Editing a minibinder against a DUF4873 domain-containing protein

The target is a DUF4873 domain-containing protein from Pseudonocardiaceae.

Target sequence: MSYRRKPDPHDYVFTPFESDVDETHRGPAVLTVDGKEIGVEVHLMGHLQPIDGSYRWYGRVTAHPEVAALYRNGHTDVRVRIPGGRDRTGKLTELDPWGNVRITGSGRPPFPYP

Starting binder sequence: GTIILTLSLVLPDSGKVIAKETIEIDLDKIEDGYLYLVAYVKSLIDPKKMYAVIVHVYLGDDGVEIIVDIEDENGDVIASKRIRIN

Predicted complex (target, then binder):
């Protein structure tokens, strides 16, 4: 027999392998920081905001010592370009525990999507 | 104002909690109708594993919409939920 705490109004339960995240891009990209181009690997995704129809995209730049150093030194405004995509403005938001630098943007993403 | 979310990642068959995190959302920090938060939480069943809890807050006309994505260490979204608070 198991006992479970009844959910409070803000208790939310997630189950693995149930995801509705839309299109993603994992692969090479060129990050432009302070005029310098750096070849990186990224994993990017996004969603359409239901309230106003705006698009938000986010993800991470795979661990890269130069990008991490730039982030730590306060260089957070970047541009991102991927093959087959467009050059978009993004913002570096944090170093994660795995050494990646997270990135966000608004509007159209740098990756092609349907 | 402040919204407090208690989030549990739970195996569907057993009900076993594999990660749990409390997220505090300060609505005064919303800019241009949007707030982005990330928390990192260790697995309760495998201490070598960690998850990223990604929180997107959208301010609407009559409430907030919150999208929570849970990423594993490879950056794959393994769980997601949309939450409406009026």
């Amino acid at each position: 027999m198991s006992y479970r705490r009844k959910p409070d109004p803000h208790d939310y339960v997630f189950t693995p392998f149930e995801s509705d995240v839309d299109e993603t891009h994992r692969g090479p990209a060129v990050l432009t920081v302070d005029g310098k181009e750096i070849g990186v690997e990224v994993h990017l995704m996004g969603h359409l905001q239901p309230i106003d129809g705006s698009y938000r995209w986010y993800g991470r730049v795979t661990a890269h010592p130069e990008v991490a150093a730039l982030y730590r030194n306060g260089h957070t405004d970047v541009r991102v370009r991927i093959p087959g995509g467009r050059d978009r403005t993004g913002k570096l938001t944090e170093l994660d525990p795995w050494g990646n630098v997270r990135i966000t943007g608004s509007g159209r993403p740098p990756f092609p999507y349907p | 104002g402040t919204i407090i979310l208690t989030l549990s990642l739970v195996l569907p068959d057993s009900g076993k909690v594999i990660a749990k995190e409390t997220i505090e959302i300060d609505l005064d920090k919303i800019e241009d109708g949007y707030l982005y938060l990330v928390a990192y939480v260790k697995s309760l069943i495998d201490p070598k594993k960690m998850y990223a809890v990604i929180v997107h807050v959208y301010l609407g006309d009559d409430g907030v919409e919150i999208i929570v994505d849970i990423e594993d260490e490879n950056g794959d979204v393994i769980a997601s939920k949309r939450i409406r608070i009026n």

All structures and binding outcomes described here are computed, not measured.

1. The first variant combines the binder edits S8N, A52S and E73D. S8 pairs its backbone with target Y12 and F14, A52 and E73 rest against target W98, and E73 makes a backbone hydrogen bond to target R60. Predicted affinity is essentially unchanged, so the starting design remains the incumbent, the best so far. N8 keeps the pairing, which needs no particular side chain, while S52 and D73 only graze their partners.

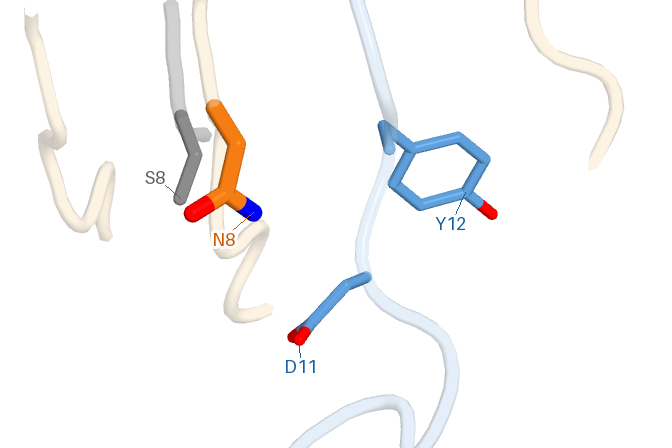
S8N beside target D11 and Y12, with the old side chain gray, the new one orange and target residues blue. These views use one predicted model apiece and draw its polar contacts as dashes; some don't hold up in repeat predictions, and the text doesn't count them.

2. I4V shortens a first-strand residue that just brushes target H10. The edit is predicted to be tolerated, and the incumbent stays. V4 forms a backbone hydrogen bond with H10, to no evident benefit.

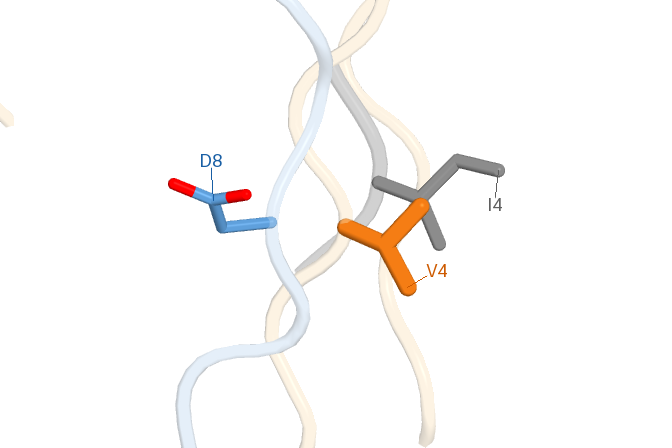
I4V with target D8.

3. L5T, I54H and K81N come together. L5 lies against target Y12, and I54 skims target Y58 and R102. K81 contacts target Y12 and F14 and hydrogen-bonds to the backbone of target V13. Predicted affinity is lower, and the edits are dropped. T5 and H54 add contacts, but N81 keeps only F14, and binder Y36 and V38 lose their hold on R102. These losses may outweigh the gains.

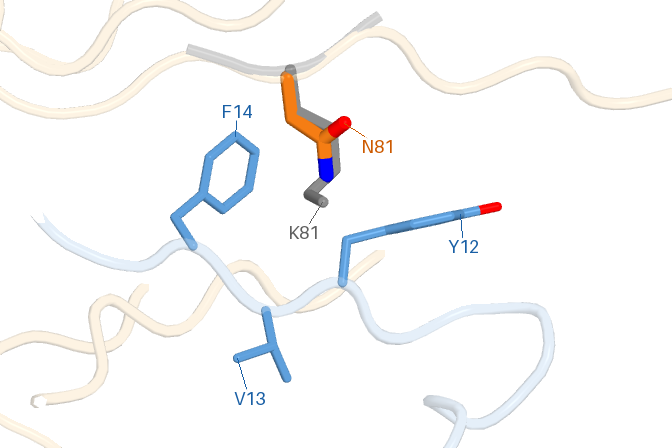
K81N with target Y12, V13 and F14.

4. A52G, I54K and E71R alter the middle of the binder's sheet. A52 touches target W98, I54 lies near target Y58 and R102, and E71 forms a salt bridge with R102. The combination is predicted to be severely damaging and is discarded. No reliable bound arrangement emerges, so new contacts cannot be read. Plausibly, two added positive charges repel R102 where an acid used to attract it.

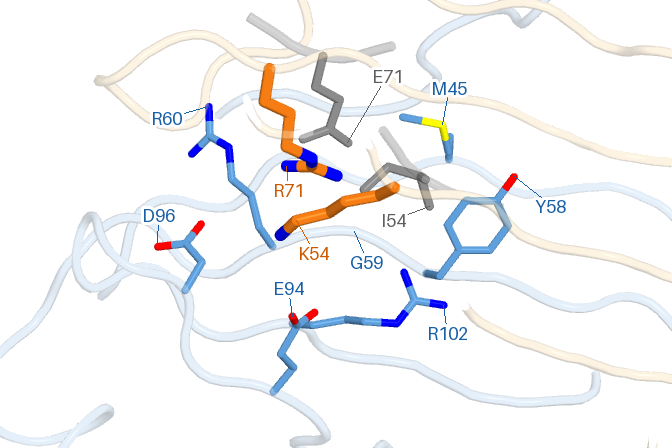
E71R and I54K amid target residues including Y58, R60, E94 and R102.

5. I85L reshapes a last-strand side chain that leans on target H10. With predicted affinity about the same, the incumbent stands. L85 still meets H10, suggesting that either isomer fits.

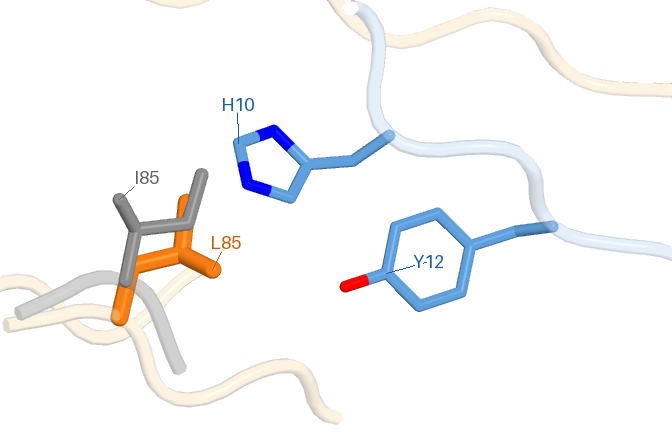
I85L with target H10 and Y12.

6. The next edits are M50V, A79N and I83A. M50 covers target P97 and W98, A79 touches target F14, and I83 meets target Y12. Predicted affinity is much lower, and none is kept. N79 gains a hydrogen bond to the backbone of target T15, but V50 no longer reaches P97, binder A52 leaves W98, and binder K81 leaves Y12. Thinner packing around these two aromatic residues is a likely cause, though no single edit can be blamed.

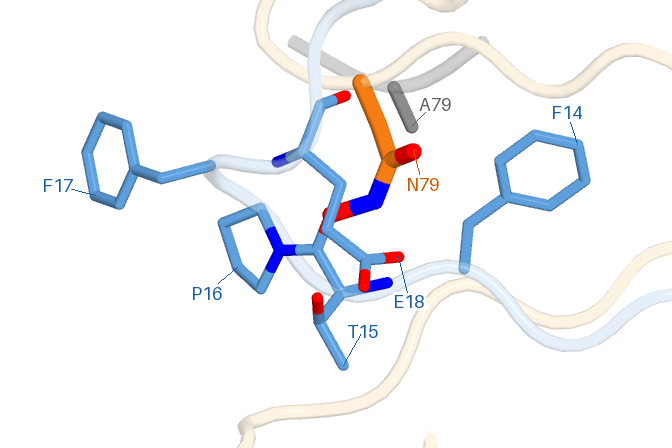
A79N alongside target F14 through E18.

7. E65V replaces a fifth-strand glutamate that sits against target P50. The edit is predicted to be advantageous, and this variant becomes the incumbent. V65 keeps the contact, while binder Y58 switches from packing against target R56 to hydrogen-bonding with it. Valine favors strands and probably suits the nonpolar proline ring better than a charged group that must shed water to pack there.

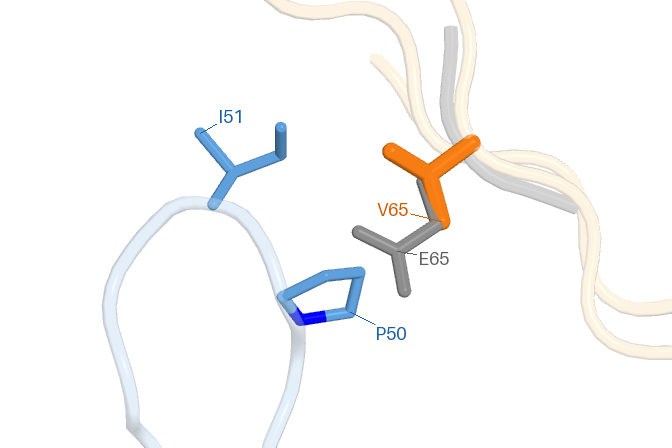
E65V with target P50 and I51.

8. With V65 in place, T6N changes a residue that pairs its backbone with target H10 and Y12 and touches target D11. Predicted affinity holds level, so T6 stays. N6 preserves the pairing and adds a hydrogen bond to D11, which perhaps merely replaces one with water.

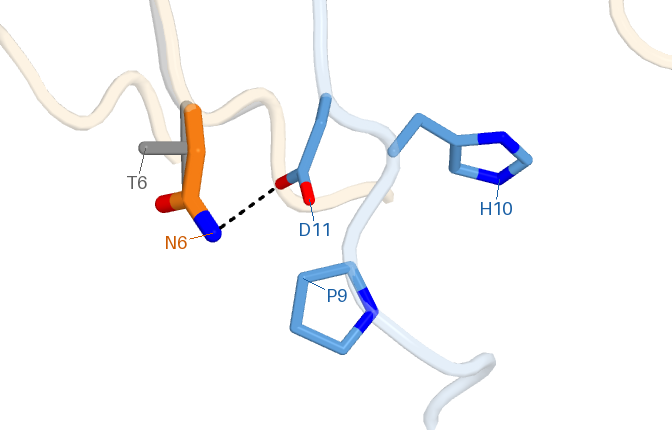
T6N with target P9, H10 and D11.

9. I85L, near target H10, is now tried on the V65 incumbent. It is again predicted to be tolerated and is not adopted. This time L85 only skims target H10 and Y12, which suggests that close packing here matters little.

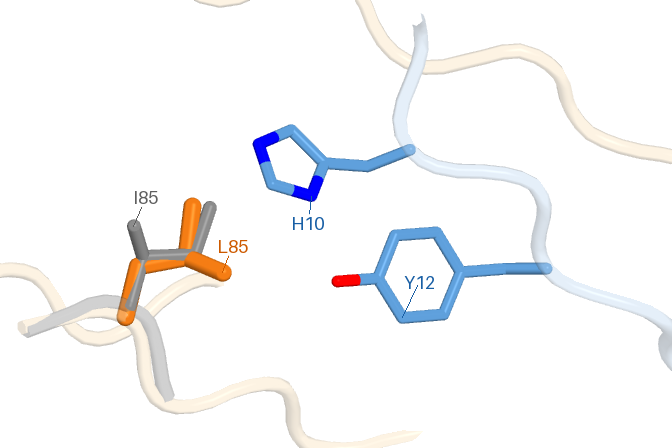
I85L beside target H10 and Y12.

10. Y40R, M50E and D76T are combined. Y40 hydrogen-bonds to target E94 and lies across target D96, P97 and W98, sharing the last two with M50. D76 forms a salt bridge with target R26. The variant is predicted to be highly damaging and is set aside. R40 makes salt bridges with E94 and D96 but approaches the like charge of target R102, E50 touches only W98, and T76 loses the R26 bridge. The new ion pairs apparently cannot repay the lost packing and bridge.

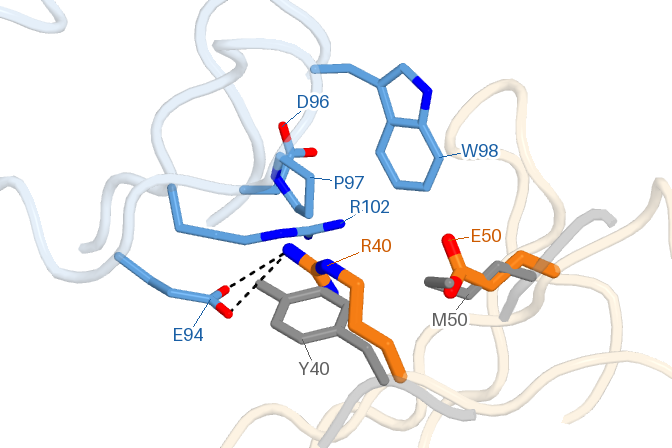
Y40R and M50E with target E94, D96, P97, W98 and R102.

11. This variant carries I4T, V10P and S80T. In the incumbent, I4 contacts target P9 and H10, V10 touches target V13 and pairs with the backbone of target F14, and S80 meets target S19. Predicted affinity hardly moves, and the incumbent is retained. T4 loosens, and proline, lacking an amide hydrogen, gives up the F14 bond. Its new contact with target P16 and a backbone bond from T80 to target E18 may compensate.

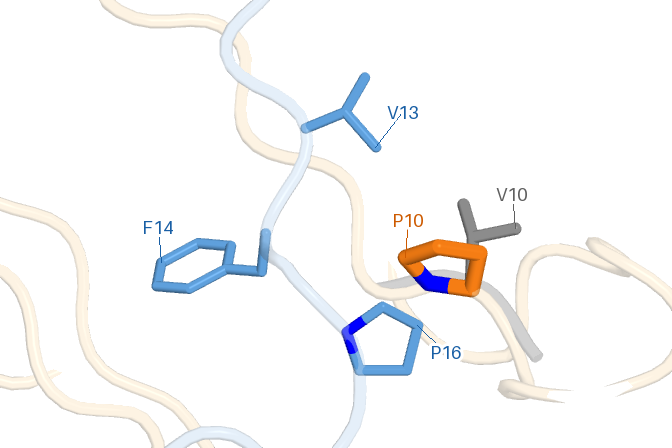
V10P with target V13, F14 and P16.

12. N86H changes the binder's last residue, which has no lasting contact with the target. The edit is predicted to be tolerated, leaving the incumbent as it is. H86 finds no partner either, which probably explains the result.

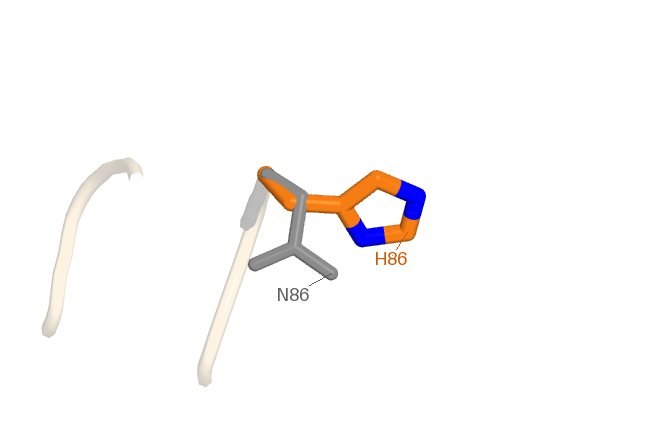
N86H, with no target residue near enough to draw.

13. D69N removes the charge from a fifth-strand residue hydrogen-bonded to target Y58. Predicted affinity is similar, and D69 stays. N69 makes the same bond, so the charge seems unnecessary.

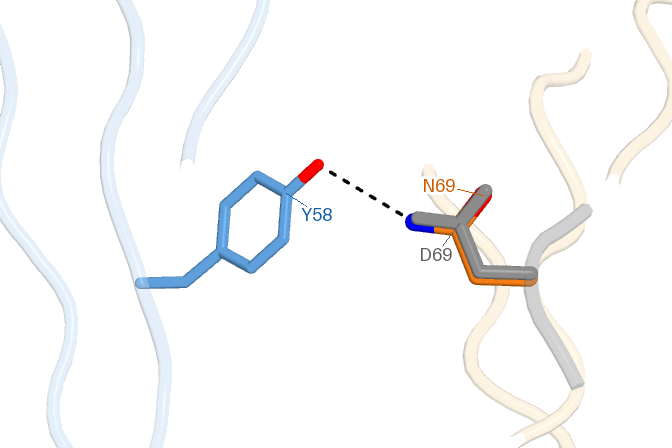
D69N with target Y58.

14. S80K puts a long, positive side chain where serine touches target S19. It is predicted to be tolerated but is not carried forward. K80 makes only glancing contact with target F14, F17 and Y58, implying a permissive position.

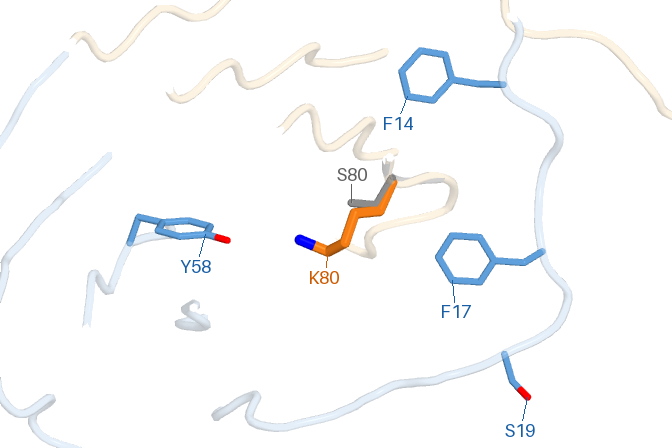
S80K with target F14, F17, S19 and Y58.

15. L5F enlarges a first-strand residue lying against target Y12. There is no real change in predicted affinity, and the incumbent holds. F5 meets Y12, but binder L7 loses that contact, so the ring may simply redistribute the packing.

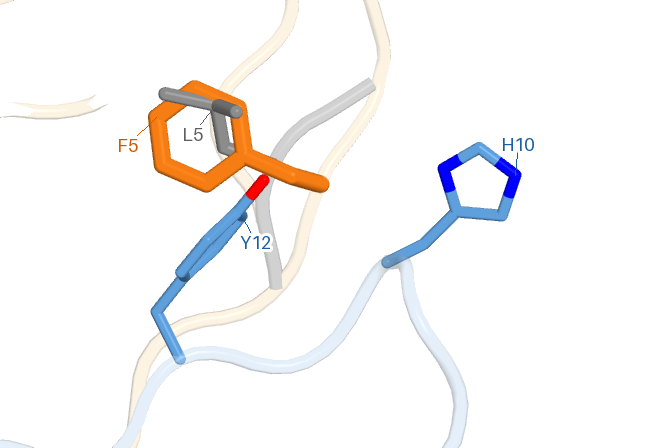
L5F with target H10 and Y12.

16. V38T, G63E and N86H are made together. V38, on the third strand, sits against target E94 and R102, while loop residues G63 and N86 have no stable target partner. Predicted affinity is higher, and all three edits pass into the incumbent. T38 hydrogen-bonds to E94, binder I54 settles against R102, E63 grazes target I51, and H86 stays free. A hydroxyl plausibly suits the acidic E94 better than a methyl does, but no variant isolates V38T or G63E.

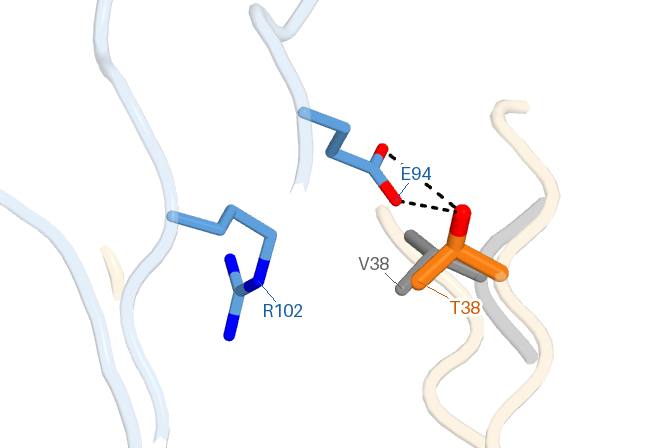
V38T with target E94 and R102.

17. Y40K, I54A and K81Y edit three strands. Y40 spans target E94, D96, P97 and W98, I54 contacts target R102, and K81 lies along target Y12 to F14. The set is predicted to be damaging and is not kept. The binder shifts on the target: K40 retains only P97 and W98, A54 scarcely reaches R102, Y81 has no lasting partner, and binder T6 loses its backbone pairing. Weakening several anchors at once probably allows the slip.

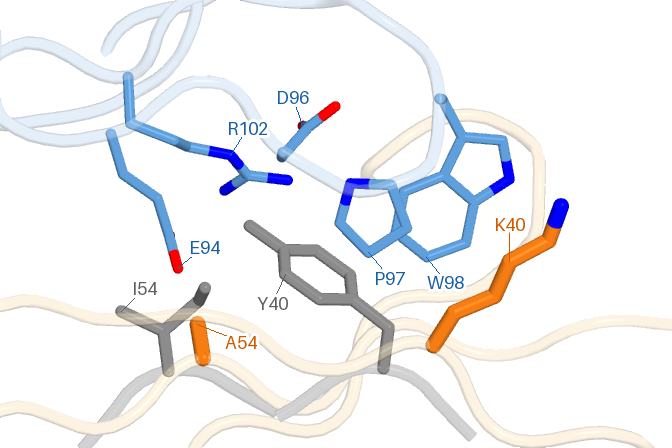
Y40K and I54A with target E94, D96, P97, W98 and R102.

The best design overall is variant 16, carrying V38T, G63E, E65V and N86H. Its predicted affinity is much higher than that of the start, and its interface is modelled with confidence.

Final binder sequence: GTIILTLSLVLPDSGKVIAKETIEIDLDKIEDGYLYLTAYVKSLIDPKKMYAVIVHVYLGDDEVVIIVDIEDENGDVIASKRIRIH

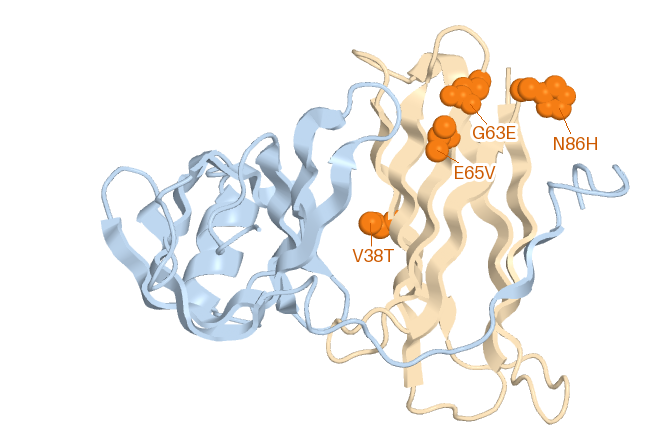
The final complex, with the target pale blue, the binder pale orange and side chains that differ from the start as orange spheres.

The predictions favor a binder that pairs its backbone with target H10, Y12 and F14 through positions 6, 8 and 10, and with target F17 through position 78. Nonpolar binder residues such as L5, L7, A79 and I83, together with the long K81, surround target Y12 and F14. Binder Y40 and M50 supply large, uncharged surfaces for target P97 and W98, and valine is preferred to glutamate at position 65, against target P50.

In the favored design, the target's charges have matching partners: hydroxyls at binder positions 38 and 40 for target E94, and acids at 71 and 76 for target R102 and R26, respectively. Binder positions 4, 80, 85 and 86 appear permissive. The predictions argue against charges at 40 and 50, positive side chains facing target R102, and replacing binder K81, although each of these warnings comes from edits made in combination.